Mutating a minibinder against a bacterial DUF503 protein

The starting design is a 67-residue helical minibinder that rests its first and third helices against a helical, positively charged face of a bacterial DUF503 domain-containing protein. All structures and binding effects here are computed, and none has been measured.

Target sequence: MAKMVILIGKIRVRLPYVHSLKEKRKTVKTLTARIIRHHGASVREVGAQELLQMMEIGFSLTTLSEMEARDMVYRIEQTIWNTIESEGELIKYETQCILPKVREN

Starting binder: NLVDVSEEDENMIFDTAFETEDSSGEEIKEAVKELKGRLSDDITEDDIVDIMALQFPDILIKIAEAN

Predicted complex (target, then binder):
């Protein structure tokens, strides 16, 4: 049977050189758009909206195996680093694989 | 539907989207046309708009209303 593995994750990034809401929004929207476009994930800002120098991004996507999910974790991490470069710090990157129960009767 | 967009061209598209966040649909259409001339030849205006809309979904409504 085909295996459906849902990858979910939360990304927390510190932006120590951001001093305006506009600067923060640019980075948030760039990272979000890249994760959507390059990896086909569902992505939203899920926290730290009130903090100028912090962003929290949540994502989810469907994979066909735990191995594919692990590969996607790595690829998404590269997208994060390529987006923040030397301007930010990846504080936390938590991921989980969910194996939904799909019963065939 | 799968357009090969270089990182340089993608950054230009994202920058344009952010610069036109508060613009009218007519201003966005003009910016897209100008941007297309600076990107790889195989990237269409529709491709540009689709990528911009990842950051600002309202752009689709604004452009539709300007047509």
């Amino acid at each position: 049977m085909a295996k459906m593995v849902i990858l979910i994750g939360k990304i927390r990034v510190r932006l120590p050189y951001v001093h305006s809401l506009k600067e923060k929004r640019k980075t948030v929207k760039t990272l979000t758009a890249r994760i959507i476009r390059h990896h086909g994930a569902s992505v939203r800002e899920v926290g730290a909206q009130e903090l100028l120098q912090m962003m929290e991004i949540g994502f989810s996507l469907t994979t066909l195996s735990e191995m594919e999910a692990r590969d996607m974790v790595y690829r998404i991490e590269q997208t994060i680093w390529n987006t923040i470069e030397s301007e930010g710090e990846l504080i936390k990157y938590e991921t989980q694989c969910i194996l939904p129960k799909v019963r065939e009767n | 539907n799968l357009v090969d967009v270089s990182e340089e061209d993608e950054n230009m598209i994202f920058d344009t989207a952010f610069e036109t966040e508060d613009s009218s649909g007519e201003e966005i259409k003009e910016a897209v046309k100008e941007l297309k001339g600076r990107l790889s030849d195989d990237i269409t205006e529709d491709d540009i708009v689709d990528i911009m809309a990842l950051q600002f979904p309202d752009i689709l409504i604004k452009i539709a209303e300007a047509n």

The binder's Glu10, Asp15 and Glu21 form salt bridges with target arginines and lysines, while its Phe14, Ile51 and Leu54 cover the area around target Ala33 and Arg37. Every mutation below is in the binder and is made on the running best, initially this design.

We begin with Glu10→Leu + Glu21→Tyr. Glu10 pairs with target Arg34 and Arg37 and hydrogen-bonds to His38, while Glu21 pairs with target Arg25. Versus the running best, this variant is probably the weaker binder. It has no reliable modelled placement, plausibly because neutral side chains cannot replace the salt bridges.

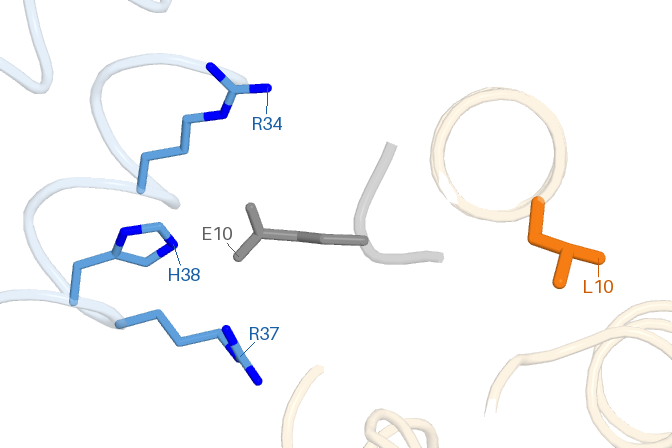
Glu10→Leu overlaid on the earlier pose, with the old side chain gray, the new one orange, and target Arg34, Arg37 and His38 blue. Only one of the repeated predictions is pictured each time, with dashes for its possible hydrogen bonds; the description keeps to bonds found in a majority of the models.

In Asn1→Ser + Phe18→Ser + Gln55→Ala, Asn1 has no lasting contact, Phe18 lies against target Lys22, Arg25 and Lys26, and Gln55 touches target Lys29 with a backbone hydrogen bond. Interaction with the target is predicted to be favoured, and all three carry forward. Ser18 makes a backbone hydrogen bond to Lys22 and touches Lys26, while Ala55 rests on Lys29. Smaller side chains may let the helices settle more comfortably, though no single mutation can take the credit.

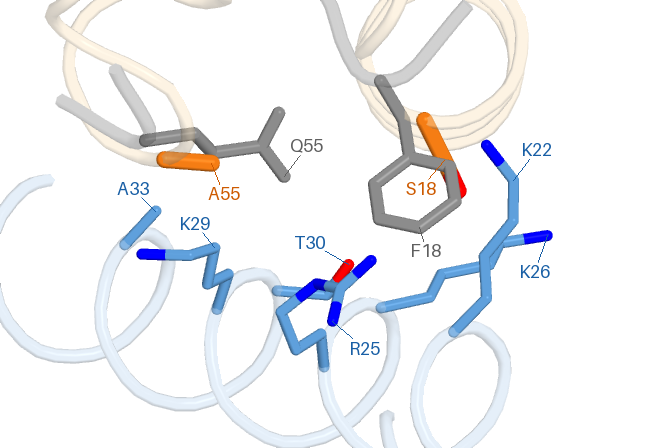
Phe18→Ser and Gln55→Ala near target Lys22, Arg25, Lys26 and Lys29.

Asp22→Leu + Ile51→Val alters an aspartate now paired with target Lys22 and an isoleucine resting on target Arg37. We'd expect binding to be weaker than the running best's. No dependable arrangement emerges, and either the lost charge or the shorter side chain could be responsible.

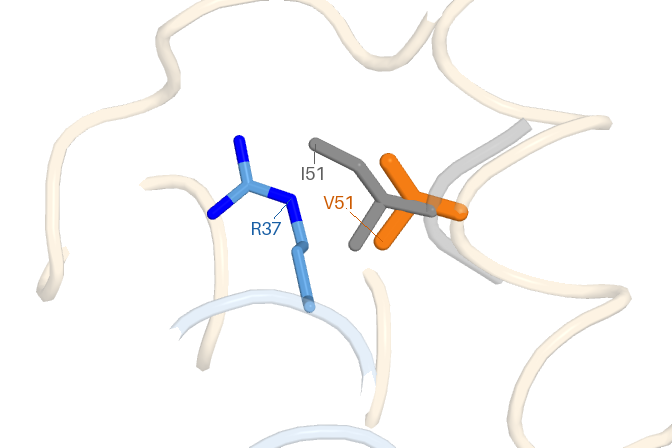
Ile51→Val beside target Arg37.

Ala55→Asn changes the methyl group against target Lys29. Following it, the target is predicted to be bound far worse, with no convincing docked structure. Asparagine's short, polar side chain may fit awkwardly between the helices. Size alone is an incomplete explanation, since the starting design accommodates glutamine here.

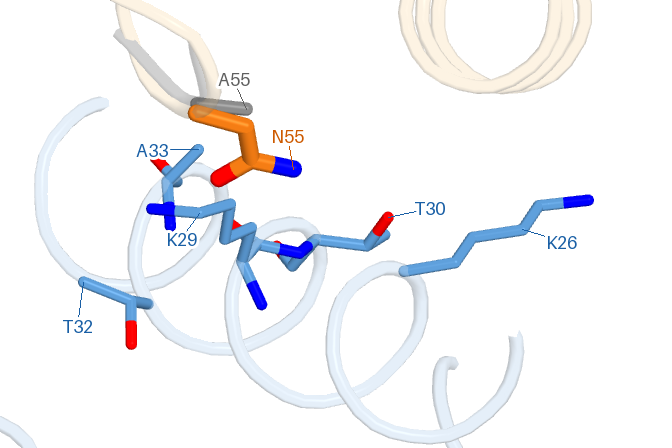
Ala55→Asn overlaid on the earlier pose, near target Lys29, Thr30 and Ala33.

Glu21→Lys + Ile51→Leu + Ala55→Arg changes the partners of target Arg25, Arg37 and Lys29, respectively. The binder's modelled hold loosens sharply, and its position becomes uncertain. Adding positive charges to face a positive surface is a likely cause, though the reshaped side chain at 51 may contribute.

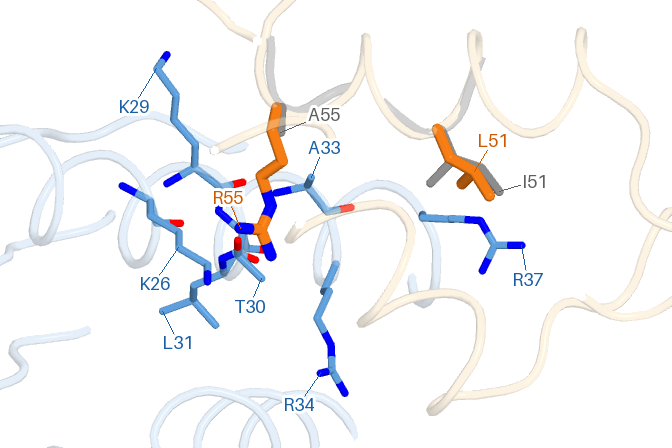
Ala55→Arg and Ile51→Leu overlaid on the earlier pose, near target Lys29, Ala33 and Arg37.

Ile51→Asp + Ala55→Gln again replaces the residues against target Arg37 and Lys29. This variant is probably a much weaker binder than the running best, and it finds no clear seat. Aspartate might seem a natural partner for arginine, but this spot may need nonpolar packing. The restored glutamine could also cost something.

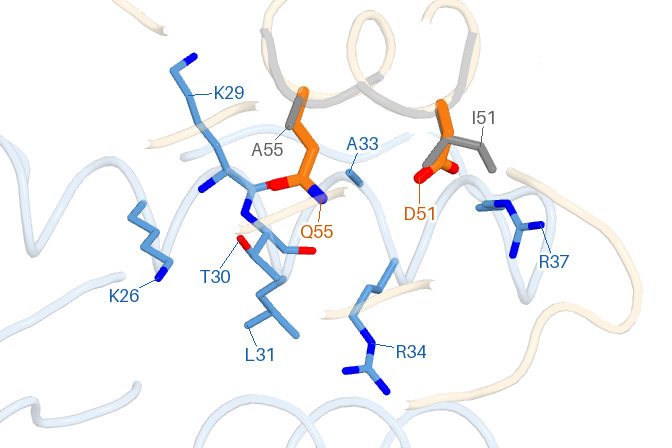
Ala55→Gln and Ile51→Asp overlaid on the earlier pose, near target Lys29, Ala33 and Arg37.

Glu7→Leu removes a glutamate that pairs with target Arg34 but also sits near the like-charged target Glu85. Under this variant, the computed interaction is favoured, and it becomes the running best. Leu7 lies against target Asn82. New packing and relief from repulsion apparently outweigh the lost salt bridge.

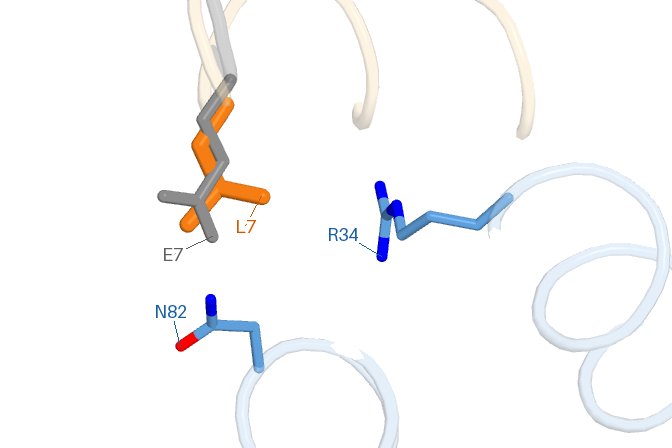
Glu7→Leu with target Arg34 and Asn82.

In Glu10→Val + Ser18→Asn + Phe56→Leu, the old residues engage target Arg34, Arg37 and His38, target Lys22 and Lys26, and target Lys29, respectively. We'd expect far weaker binding, and no trustworthy complex results. Losing Glu10's polar network is a natural suspect, although the mutations cannot be separated.

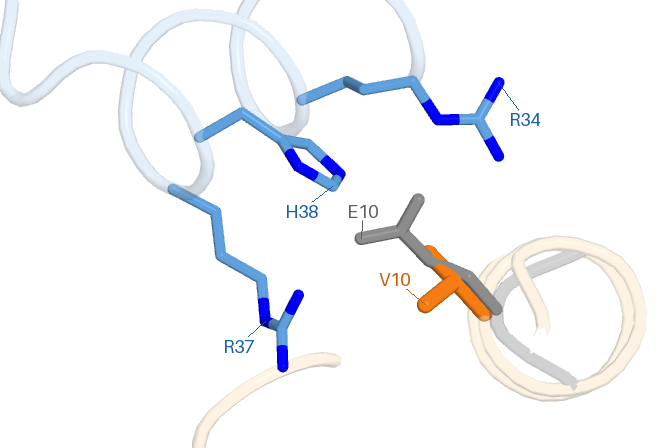
Glu10→Val overlaid on the earlier pose, facing target Arg34, Arg37 and His38.

Phe56→Tyr adds a hydroxyl to the ring resting on target Lys29. The target is predicted to be bound better than by the running best, so tyrosine stays. The ring keeps its contact, and binder Ala55 gains a backbone hydrogen bond to Lys29. A small shift that seats this loop better may explain the gain.

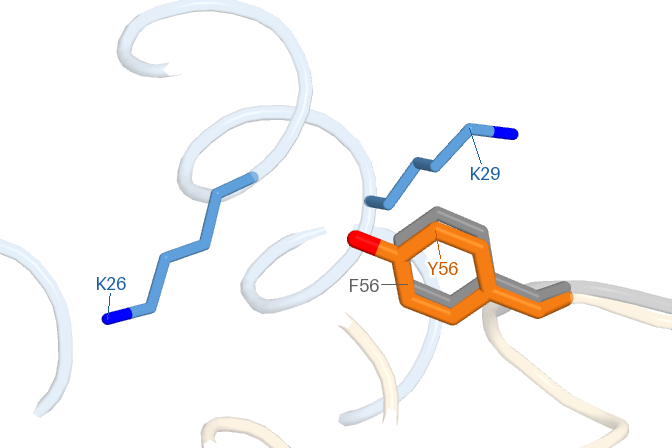
Phe56→Tyr near target Lys26 and Lys29.

Asn11→Gln lengthens a side chain that hydrogen-bonds to target Arg34. The modelled hold is essentially unchanged, and the running best stands. Gln11 makes the same bond, suggesting that either amide can reach.

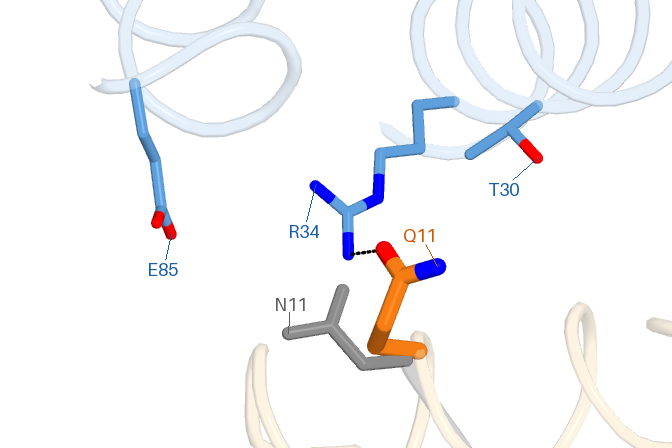
Asn11→Gln near target Thr30, Arg34 and Glu85.

Ser18→Trp + Leu54→Ala enlarges the residue by target Lys22 and Lys26 and shrinks the one covering target Ala33 and Arg37. Versus the running best, this is probably the weaker binder. Trp18 touches both lysines and adds a hydrogen bond to Lys22's backbone, but Ala54 only grazes its partners and binder Val5 loses Arg37. The thinner packing around Arg37 may outweigh anything tryptophan adds.

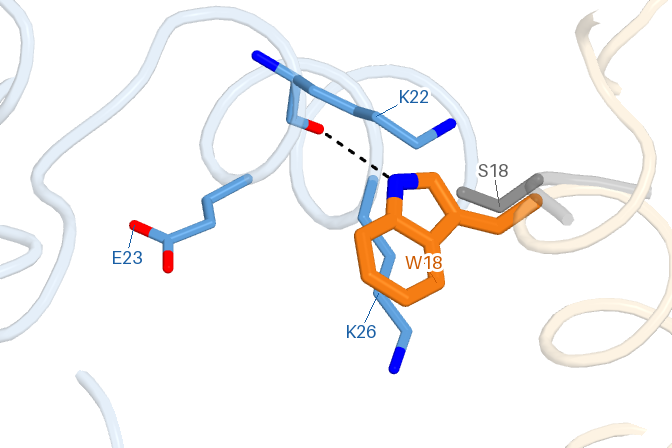
Ser18→Trp near target Lys22, Glu23 and Lys26.

Leu2→Asn + Glu19→Asp changes residues with no persistent target contact. Under this variant, interaction is predicted to be favoured, and both mutations are kept. Neither new residue engages the target steadily, so the contacts don't explain the gain.

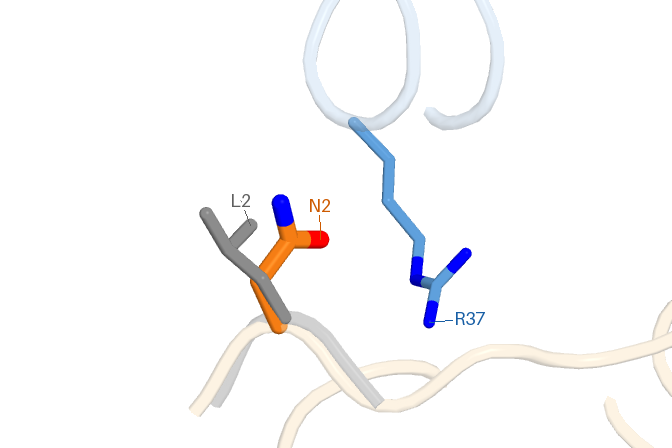
Leu2→Asn shown with target Arg37.

In Leu7→Glu + Ser18→Phe + Glu27→Gln, Leu7 touches target Asn82, Ser18 meets target Lys22 and Lys26, and Glu27 has no regular partner. We'd expect weaker binding than the running best's. Glu7 only brushes target Arg34 and Asn82, Phe18 touches the lysines without the backbone hydrogen bond, and Gln27 stays unengaged. Binder Asp22 takes over from Glu21 in pairing with target Lys22, while binder Glu10 and Phe14 lose packing against target Arg34 and Thr30, respectively. The first helix seems to sit less snugly with these starting residues restored.

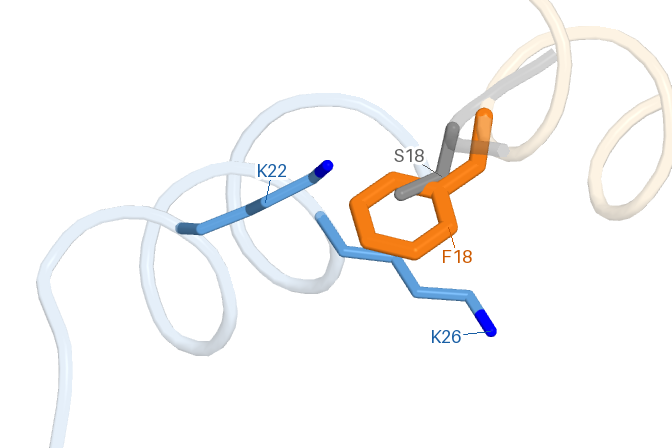
Ser18→Phe beside target Lys22 and Lys26.

Val5→Leu enlarges a loop residue resting on target Arg37. The target is predicted to be bound about as well as before, and valine stays. Leu5 makes the same contact, so the extra carbon appears to add little.

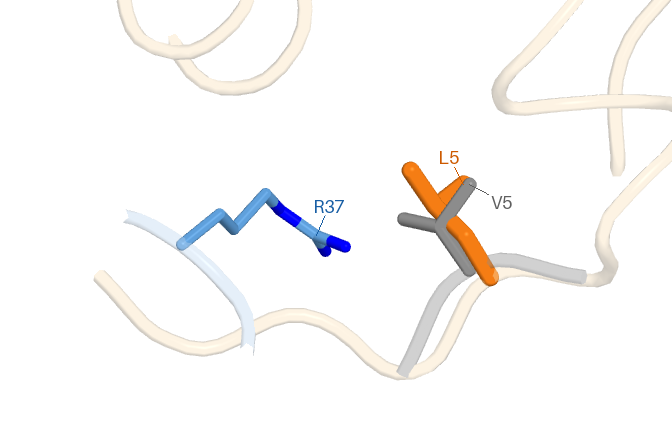
Val5→Leu beside target Arg37.

Asn11→Gln + Ile43→Val combines the amide swap at target Arg34 with a change at a loop residue lacking stable target contact. The computed hold is about the same, and neither mutation is kept. Gln11 again bonds to Arg34 and Val43 stays out of the interface, so both appear tolerated.

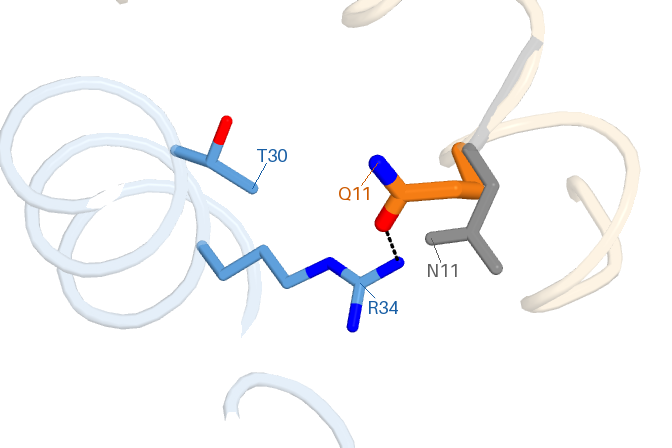
Asn11→Gln with target Thr30 and Arg34.

Asn11→Tyr + Asp15→Pro replaces the hydrogen-bond partner of target Arg34 and the salt-bridge partner of target Lys26. This variant is probably a far weaker binder than the running best, with no settled binding position. Proline removes a charge and tends to break helices, while tyrosine may crowd the site.

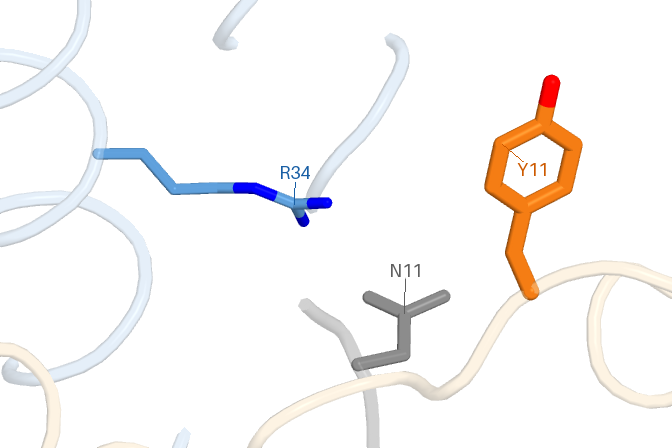
Asn11→Tyr overlaid on the earlier pose, beside target Arg34.

Phe14→Met + Ile51→Val + Tyr56→His alters the packing on target Thr30 and Ala33, on Arg37, and on Lys29, respectively. Interaction is predicted to be strongly disfavoured, and the binder cannot be placed reliably. Trimming nonpolar surface across the interface may leave too little to anchor it.

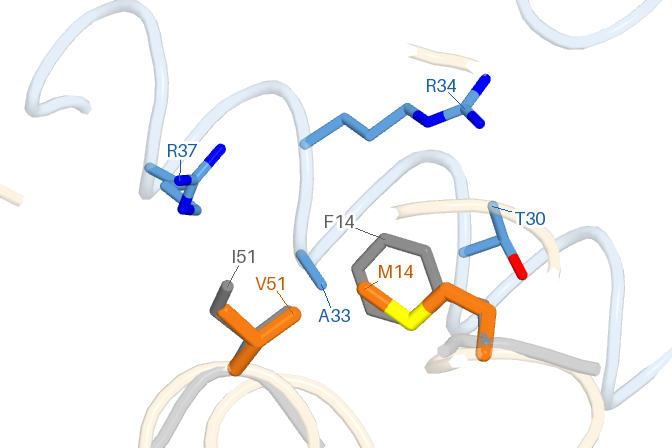
Phe14→Met and Ile51→Val near target Thr30, Ala33, Arg34 and Arg37.

In Val3→Tyr + Glu10→Lys + Tyr56→Trp, Val3 has a backbone hydrogen bond to target Arg37, Glu10 engages target Arg34, Arg37 and His38, and Tyr56 rests on target Lys29. We'd expect much weaker binding, and no credible pose appears. Lysine facing arginines is the likeliest problem, though the larger rings could also interfere.

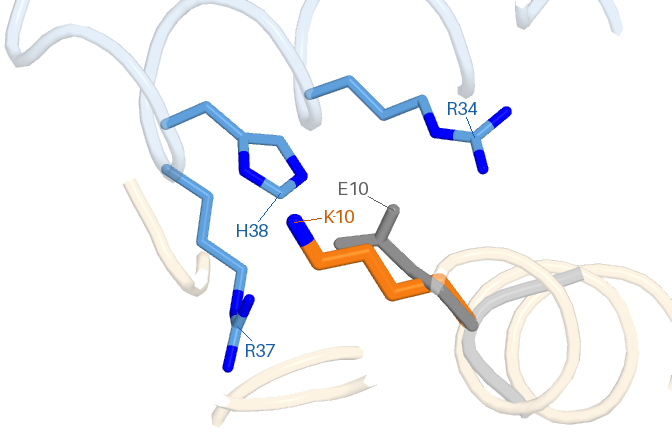
Glu10→Lys overlaid on the earlier pose, facing target Arg34, Arg37 and His38.

The overall best carries Asn1→Ser + Leu2→Asn + Glu7→Leu + Phe18→Ser + Glu19→Asp + Gln55→Ala + Phe56→Tyr. It is predicted to bind far better than the start, with a confidently modelled interface.

Final binder: SNVDVSLEDENMIFDTASDTEDSSGEEIKEAVKELKGRLSDDITEDDIVDIMALAYPDILIKIAEAN

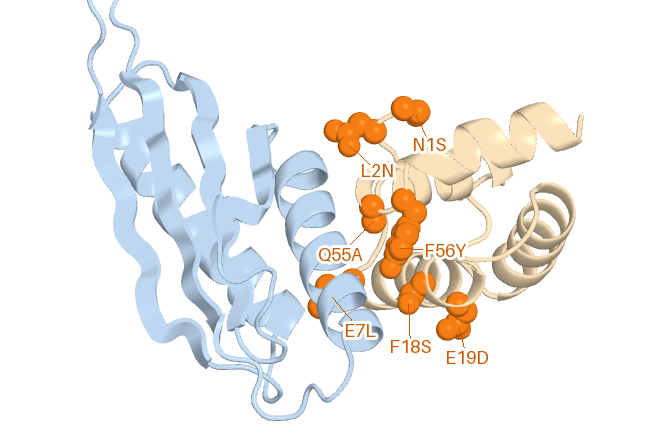
The final complex, with the target pale blue, the binder pale orange, and side chains that differ from the start as orange spheres.

For this target, the predictions favor acidic side chains facing its positive ones: binder Glu10 at Arg34, Arg37 and His38, Asp15 at Lys26, and Glu21 at Lys22 and Arg25. They also favor nonpolar cover from binder Phe14 over target Thr30 and Ala33, Leu54 over Ala33 and Arg37, and Ile51 and Val5 against Arg37. Most of this evidence comes from combined mutations, so individual contributions remain uncertain.

The clearest single preferences are for leucine at binder position 7, against target Asn82, and tyrosine at 56, against target Lys29. Serine at 18 and alanine at 55 belong to the best-performing combination, while 11 accepts either amide and 5 takes valine or leucine. The predictions argue against removing or reversing the charges at 10 and 21, glutamate at 7, asparagine at 55, proline in the first helix, and thinning the packing around target Ala33 and Arg37.